A helix that mixes charged, polar and greasy side chains poses an awkward chemical problem: a binder must cover the greasy parts while finding partners for the polar groups it shields from water. Such a helix forms most of the site on this target, an HTH XRE-family-like protein from Sulfobacillus thermotolerans. The binder is a nanobody. No experiment stands behind the structures or binding outcomes here; all are computed predictions.

Target: MADLHEAVQRVATLIDAAITARKDVSMNQIALYADVSNGYLSRIRRGMLSHPPSPEILKRLAPHLRVPYDELLRAAGYITSPRDIPEEMGVFLRAQRELADDDFRELVNYALYQLHKTQQKRESEVKA

Starting nanobody: EVQLVESGGGLVQAGGSLRLSCVASGITISGRRLAWYRQPPGNERDWVATIVNDFTVYADSVKGRFTVSRDNAKNTLYLQMNSLEPEDTATYYCWDFNGEIWGQGTLVTVSS

Predicted starting complex, target first:
Amino acid sequence: MADLHEAVQRVATLIDAAITARKDVSMNQIALYADVSNGYLSRIRRGMLSHPPSPEILKRLAPHLRVPYDELLRAAGYITSPRDIPEEMGVFLRAQRELADDDFRELVNYALYQLHKTQQKRESEVKA
Amino acid sequence: EVQLVESGGGLVQAGGSLRLSCVASGITISGRRLAWYRQPPGNERDWVATIVNDFTVYADSVKGRFTVSRDNAKNTLYLQMNSLEPEDTATYYCWDFNGEIWGQGTLVTVSS
């Protein structure tokens, strides 16, 4: 599908750039460290997959590419926000889709309450 | 026949700006993975930036100074180069990952 193809190309773009930037290690060394086959990493880098790599593969690659895991997830289309989205946001977006309206509103109210508490705590801590 | 033609190079003082163009024919640039590379005198080609639709990635040496963009109506890829340094002196090429096609290049010279 066109959306999957673009996601494959975005991941390829990030990973190729990251490997190119790593002058201290080769692609084969990165594959070894991430426990990913050399051939598979080459196919990822060249944009030759039919689907983006799984989140697990991206998680294993991220530290050895020195690319934040959430950037790889966003490029792959597993998260859609222009900001960093932790896994918890993915759960929140699913909840919006699947919970009854009253249950989701309660979830939103808890989030607002926690944000208020966090802001108050941060203001008291900065006051040193 | 797929062709990429770069233009906009020239002589510029350090700290100055230039905008490079890469006009494509034989392909539609929408949805394609396209890049800018540069070849400093006597050296190998270095990657500068890649774009696919609105998704862009830059080499660390140019982040914050260079911006890649496209104009689908003109079938043209752009590279806006600001705060130019003598180390940016190179022949600049556009590259199409799908067709594996280089342009002929445009020379940028940055003087002190």
């Amino acid at each position: 599908m066109a959306d999957l193809h673009e996601a494959v190309q975005r991941v390829a773009t990030l990973i190729d750039a990251a490997i190119t930037a790593r002058k201290d290690v080769s692609m084969n060394q990165i594959a070894l460290y991430a426990d990913v086959s050399n051939g598979y990493l080459s196919r990822i880098r060249r944009g030759m997959l039919s689907h983006p790599p799984s989140p697990e593969i991206l998680k294993r690659l991220a530290p050895h590419l020195r690319v934040p895991y959430d950037e790889l997830l966003r490029a792959a289309g597993y998260i859609t926000s222009p900001r960093d989205i932790p896994e918890e946001m993915g759960v929140f977006l699913r909840a919006q889709r699947e919970l009854a309206d009253d249950d989701f509103r309660e979830l939103v109210n808890y989030a607002l309450y926690q944000l208020h508490k966090t802001q108050q705590k941060r203001e008291s801590e900065v006051k040193a | 026949e797929v062709q990429l033609v770069e233009s906009g190079g020239g002589l510029v003082q350090a700290g100055g700006s230039l905008r490079l163009s890469c006009v494509a024919s034989g392909i539609t640039i929408s949805g394609r993975r396209l890049a800018w590379y540069r070849q400093p005198p006597g050296n190998e080609r270095d990657w500068v930036a890649t774009i696919v639709n609105d998704f862009t990635v830059y080499a660390d040496s140019v982040k914050g100074r260079f911006t890649v963009s496209r104009d689908n109506a003109k079938n043209t890829l752009y590279l806006q180069m600001n705060s130019l340094e003598p180390e940016d002196t190179a022949t600049y090429y556009c590259w199409d990952f799908n067709g594996e096609i280089w342009g002929q290049g445009t020379l940028v010279t940055v003087s002190s």

Residues are numbered sequentially along each chain, without an antibody numbering scheme. At the start, the binder's R33, in CDR1, rests against target A12, hydrogen-bonds to T13 and forms a salt bridge with D16. From the binder's CDR2, N53 hydrogen-bonds to target E6, while T50, F55 and V57 gather around target T13. The binder's framework W47 lies against target A17. Each round makes one swap in the running best, which is initially this starting design.

Will V52D let the binder engage the target more strongly? No, far less strongly, the prediction says. The binder's V52, in CDR2, only grazes target Q9 and T13, and with aspartate there the complex has no reliable modelled arrangement. A short, charged side chain may be costly to shield from water here, especially near the like charge of target E6. Valine stays.

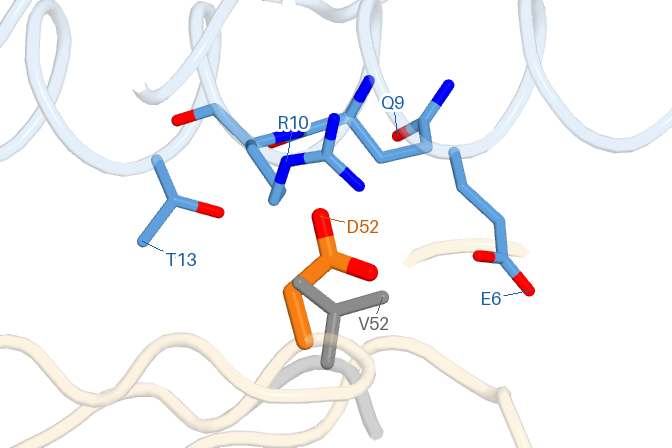
V52D is overlaid on the earlier pose near target E6, Q9, R10 and T13, with the old side chain gray, the new one orange and target residues blue. The close-ups each come from a single predicted structure, whose polar contacts are dashed; a bond that most other predictions lack is treated as absent in the text.

Might the R33A variant be expected to bind the target more poorly? Yes, much poorer binding is expected. Alanine has neither the reach nor the polar groups to reproduce arginine's hydrogen bond to target T13 and salt bridge with D16. The variant finds no dependable placement, which suggests that this CDR1 arginine helps locate the whole binder. The swap is discarded.

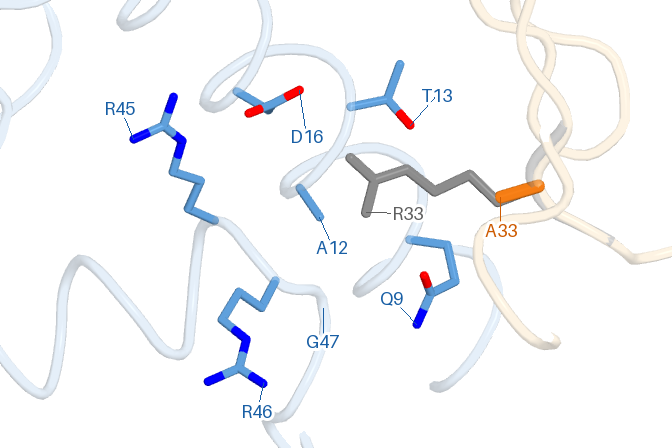
R33A is overlaid on the earlier pose near target A12, T13 and D16.

How would you characterise the impact of F55G on the bound state? The bound state is predicted to be greatly destabilised. The ring of the binder's F55 covers a patch made by target R10, T13, L14 and A75, and with glycine the binding geometry becomes uncertain. Removing the side chain probably leaves that greasy surface uncovered and may also loosen CDR2. Phenylalanine is retained.

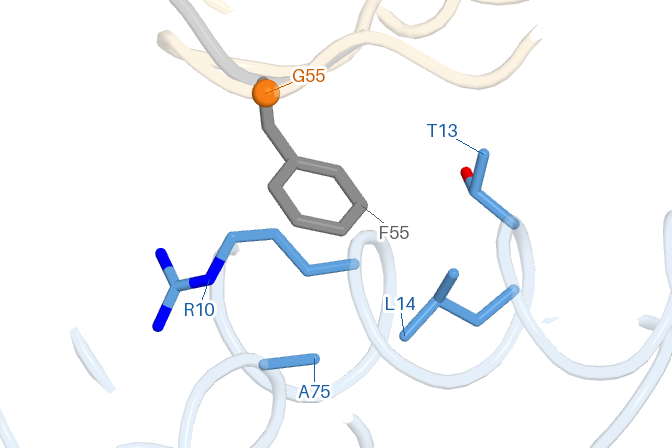
F55G is overlaid on the earlier pose beside target R10, T13, L14 and A75.

Will F97H let the binder engage the target more strongly? Yes, the computed binding is stronger. The binder's F97, in CDR3, has no lasting contact with the target, whereas histidine just brushes target D16. A smaller, polar ring may be a better neighbour for a carboxylate, although so faint a contact does not really explain the gain. F97H enters the running best.

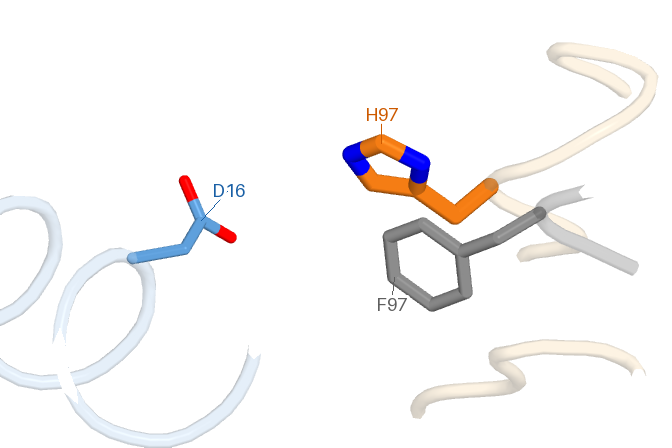
F97H is shown with target D16.

Might the R33G variant be expected to bind more poorly? Yes, far poorer binding is predicted. In the running best, the binder's R33 touches target A12, T13 and D16 and also hydrogen-bonds to the backbone of R45. Glycine offers no side chain for any of this and, as with alanine, no convincing complex emerges. Arginine stays.

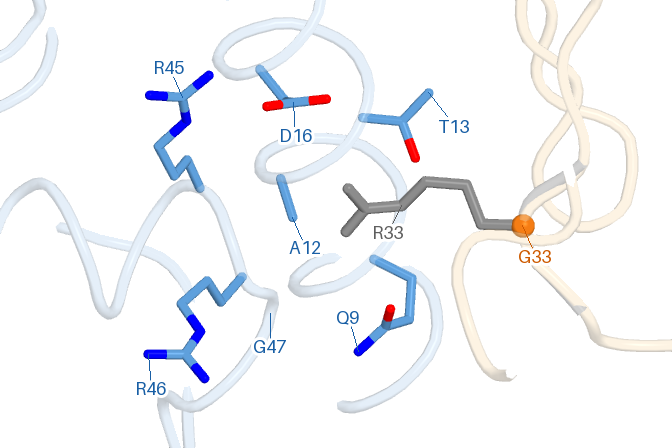
R33G is overlaid on the earlier pose near target A12, T13, D16 and R45.

What does T50N do to the bound state? In the model, the bound state is stabilised. The binder's T50, in CDR2, simply rests on target T13. Asparagine keeps that contact and adds hydrogen bonds to the T13 backbone and to target D16, so its amide appears well matched to this polar stretch of helix.

The surroundings shift too. The binder's R33 gives up its salt bridge with target D16 and its bond to the R45 backbone, and now lies along Q9, hydrogen-bonding to it and to the backbone of target R46. A salt bridge between binder D46 and target K23 also disappears. Losing salt bridges can evidently be part of a favourable exchange, and T50N joins F97H in the running best.

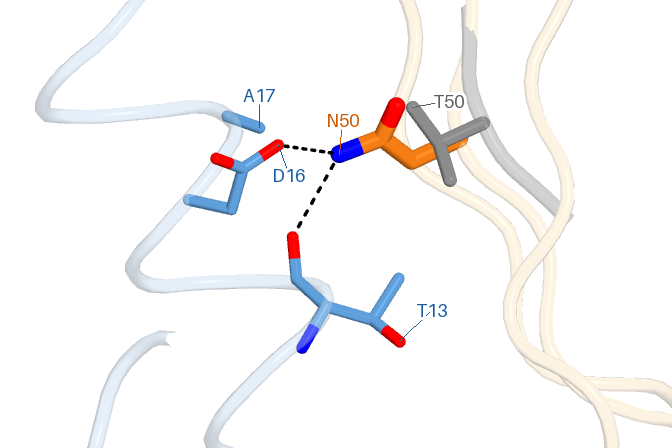
T50N is shown with target T13, D16 and A17.

Will G31R make the binder engage more strongly? No, predicted engagement is far weaker. The binder's G31, in CDR1, only skims target Q9, while arginine reaches a salt bridge with target E6, and the bridge from binder D46 to target K23 returns. However, the binder's R33 loses its hydrogen bond to target Q9 and its snug contact with R46, bonding to T13 and the R45 backbone. Attractive charge pairs seem unable to offset whatever replacing this glycine costs the loop. The swap is dropped.

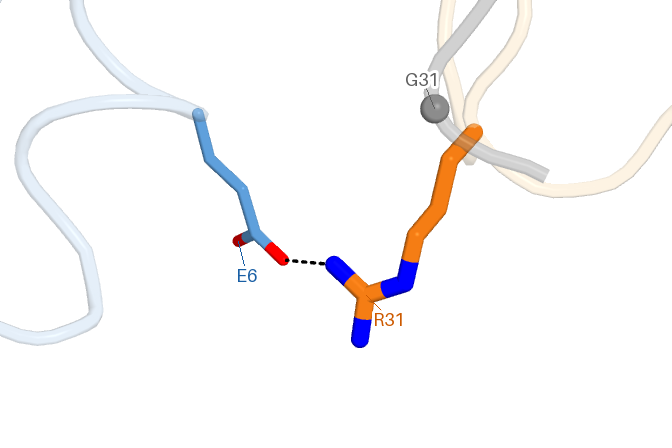
G31R is shown with target E6.

Might N53Y be expected to weaken binding? Yes, much poorer binding is expected. The binder's N53, in CDR2, is by now only in glancing contact with target E6, and tyrosine settles against that residue more fully. Meanwhile the binder's R33 trades its hold on target Q9 and the R46 backbone for bonds to T13 and the R45 backbone. The bulky ring may nudge the binder out of its preferred seat, though the local contact alone does not account for the loss. Asparagine remains.

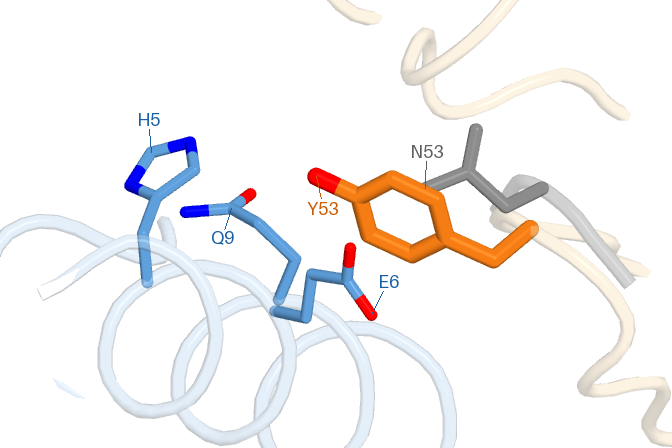
N53Y is shown with target H5, E6 and Q9.

How would you characterise the impact of G31T? The modelled bound state is strongly destabilised. Glycine's light touch on target Q9 is lost, and threonine makes no persistent target contact. The binder's R33 lets go of target R46 and its bond to Q9, and neither its bond to the R45 backbone nor the restored bridge from binder D46 to target K23 compensates. Perhaps CDR1 needs a backbone shape that glycine adopts more easily than other residues. Glycine stays.

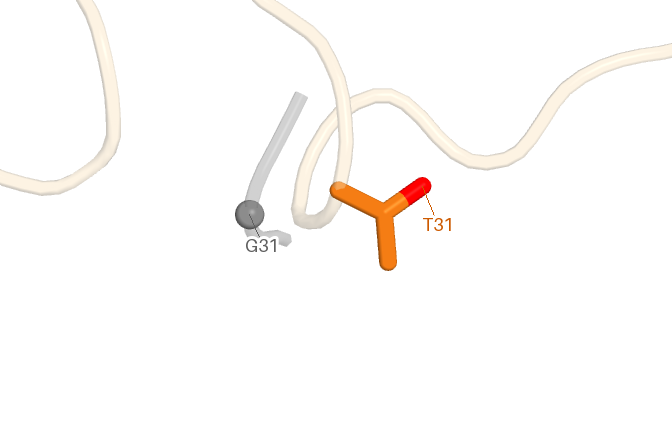
G31T is shown with no target residue close enough to be drawn.

Will F55M let the binder engage the target more strongly? No, far less strongly in the prediction. Methionine at this CDR2 position still meets target R10 and L14, but it misses T13 and A75, which phenylalanine also covers. Being greasy is apparently not enough: a flexible, narrow chain is a poor substitute for a broad, rigid ring. The running best is unchanged.

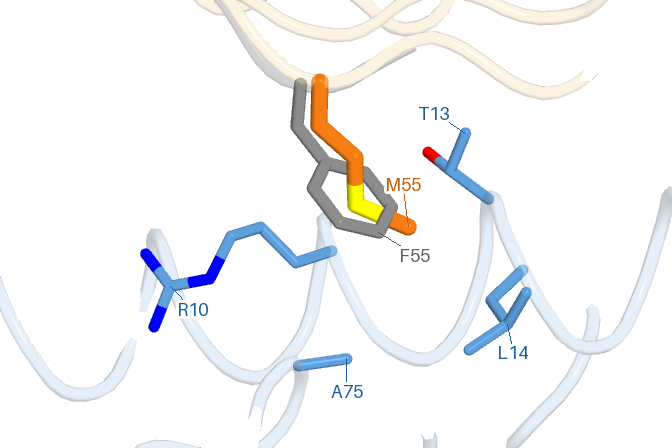
F55M is shown with target R10, T13, L14 and A75.

Might the G31L variant be expected to bind more poorly? Yes, a large loss is predicted. Leucine finds no stable partner on the target where glycine grazed Q9, and the other contacts show no change that would explain the result. With charged, polar and greasy replacements all faring badly, the likeliest common cause is the loop's need for glycine's small size or backbone freedom. G31 is kept.

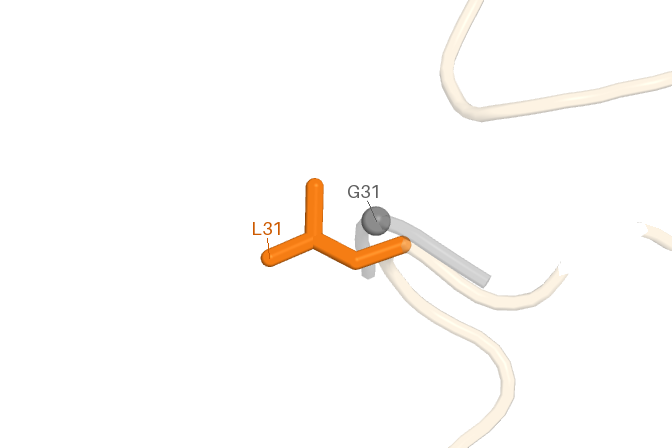
G31L is shown with no target residue near enough to appear.

How does R33W affect the bound state? The computed bound state is severely destabilised. The binder's R33 lies against target Q9, A12 and R46, hydrogen-bonding to Q9 and the R46 backbone, whereas the tryptophan variant has no trustworthy docked position. Size alone seems insufficient, since a rigid ring system cannot copy arginine's flexible stalk and fan of hydrogen-bond donors. The swap is set aside.

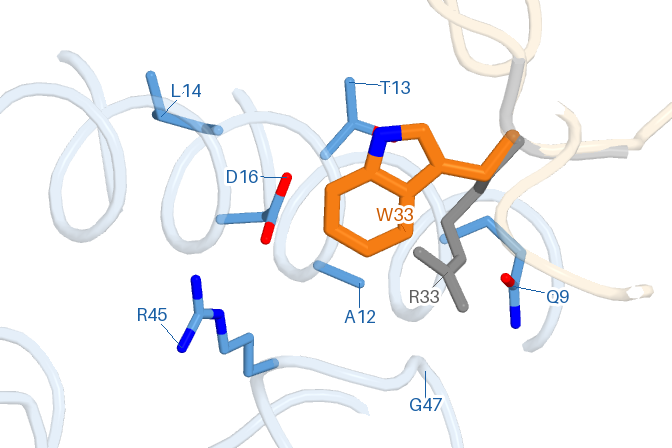
R33W is overlaid on the earlier pose near target Q9, A12, T13 and D16.

Will N50H give stronger engagement? No, the binder is predicted to engage far less strongly. Histidine keeps asparagine's contact with target T13 and hydrogen bond to D16, and also touches A17, but it loses the bond to the T13 backbone. The binder's W47 gains contact with target A21, while its R33 abandons Q9 and the R46 backbone for D16 and the R45 backbone. The larger ring probably disturbs a network that the compact amide supports. N50 stays.

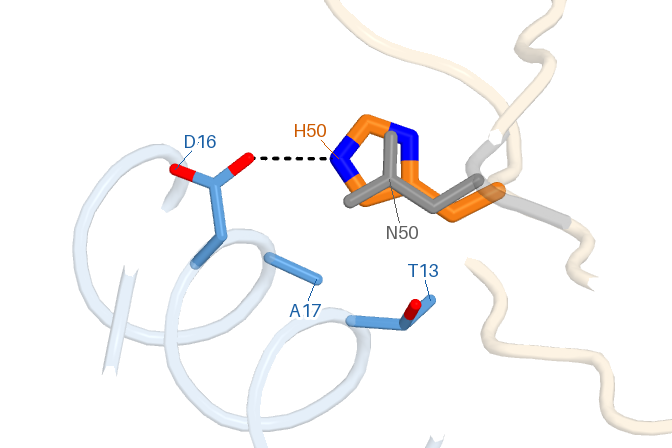
N50H is shown with target T13, D16 and A17.

Might the F55L variant be expected to bind more poorly? Yes, poorer binding is expected, though the drop is smaller than with methionine. Leucine holds on to target R10 and T13 but no longer covers L14 and A75. Both aliphatic replacements cover only part of the patch, which suggests that the aromatic ring's breadth matters. The binder keeps F55.

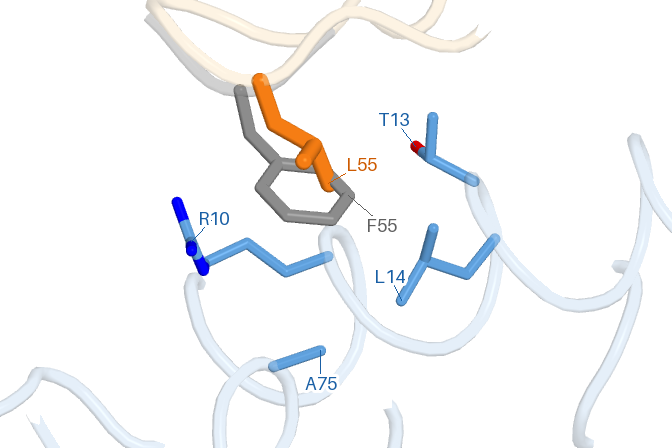
F55L is shown with target R10, T13, L14 and A75.

How would you characterise the impact of V52Y? The bound state is predicted to be stabilised. In the running best, the binder's V52 sits against target Q9, R10 and T13. Tyrosine gives up R10 but keeps Q9 and T13, and extends to lie against target E6 and hydrogen-bond to it. Binder N53 also bonds to target E6, and binder D46 regains its bridge to target K23. A large, uncharged ring seems to suit this stretch of helix far better than aspartate does. V52Y is carried forward with F97H/T50N.

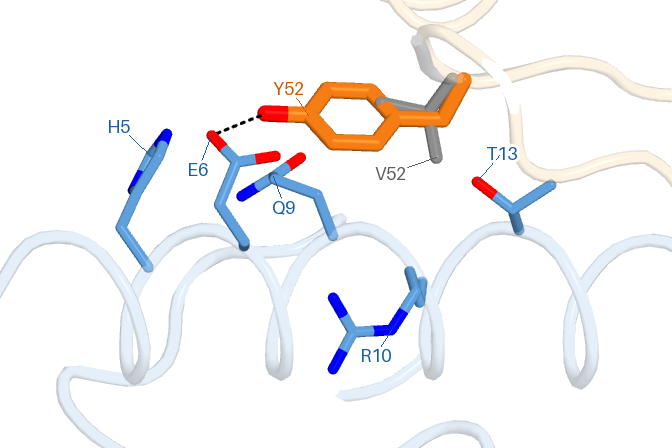
V52Y is shown with target E6, Q9, R10 and T13.

Will R33E let the binder engage the target more strongly? No, the prediction is for far weaker engagement, with no well-defined complex. Glutamate cannot donate the hydrogen bonds that arginine makes to target Q9 and the R46 backbone. It would also bring negative charge near target D16, which may outweigh any attraction to the target's nearby arginines. The binder keeps R33.

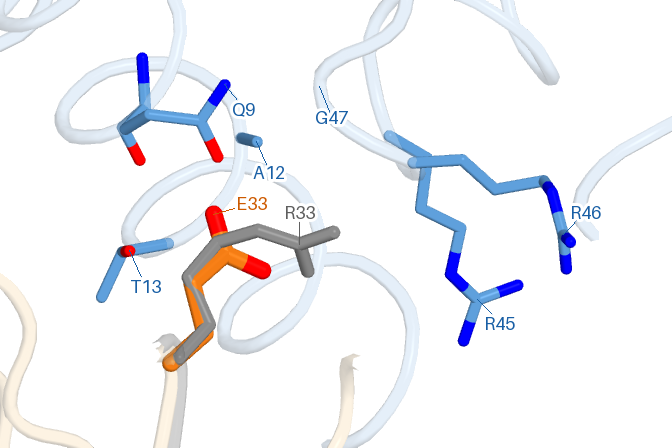
R33E is overlaid on the earlier pose near target Q9, A12, R45 and R46.

Might the Y52F variant be expected to bind more poorly? No; predicted binding is similar. Removing the hydroxyl costs this CDR2 residue its hydrogen bond to target E6, and binder N53 loses its bond to E6 too. Yet phenylalanine still covers target E6, Q9 and T13, and adds R10. The benefit over valine therefore probably comes mainly from the ring. With no gain from the swap, tyrosine stays.

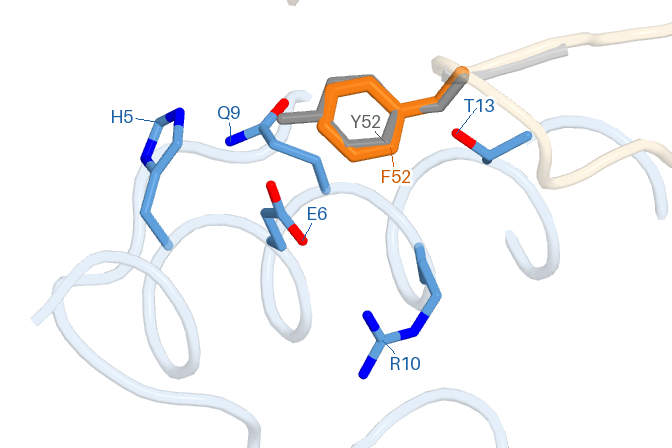
Y52F is shown with target E6, Q9, R10 and T13.

The best design overall is T50N/V52Y/F97H, predicted to bind far better than the starting nanobody, with a confidently modelled interface.

Final nanobody: EVQLVESGGGLVQAGGSLRLSCVASGITISGRRLAWYRQPPGNERDWVANIYNDFTVYADSVKGRFTVSRDNAKNTLYLQMNSLEPEDTATYYCWDHNGEIWGQGTLVTVSS

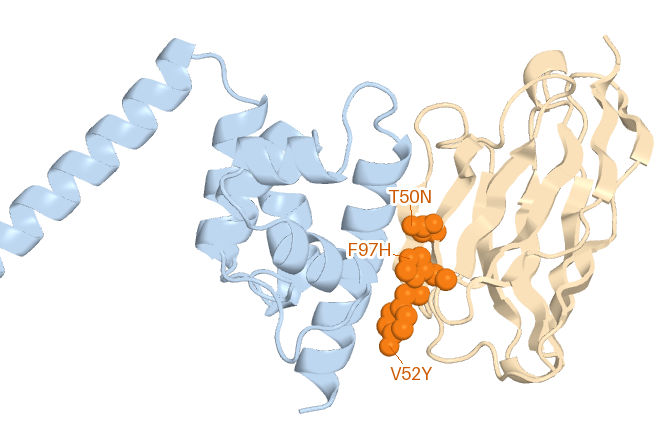
The whole final complex is shown with the target pale blue, the binder pale orange and the side chains that differ from the start as orange spheres.

For this target, the predictions favour a binder that lays aromatic rings along the helix and supplies well-placed hydrogen-bond donors beside them. Binder position 55 wants phenylalanine across target R10, T13, L14 and A75, and position 52 wants tyrosine or phenylalanine over target E6, Q9 and T13. Position 33 wants arginine, reaching target Q9 and the R46 backbone, while position 50 wants asparagine's compact amide for target D16 and the T13 backbone. At the margins, the binder is predicted to do best with G31, N53 and H97. Binder Y37, D46, W47 and V57 complete the interface along the target from T13 to K23, but their importance is untested.

The predictions argue against acidic residues at binder positions 33 and 52, small or aromatic substitutes for R33, non-aromatic substitutes for F55, larger rings at 50 or 53, and a side chain at 31, even one that gains a salt bridge.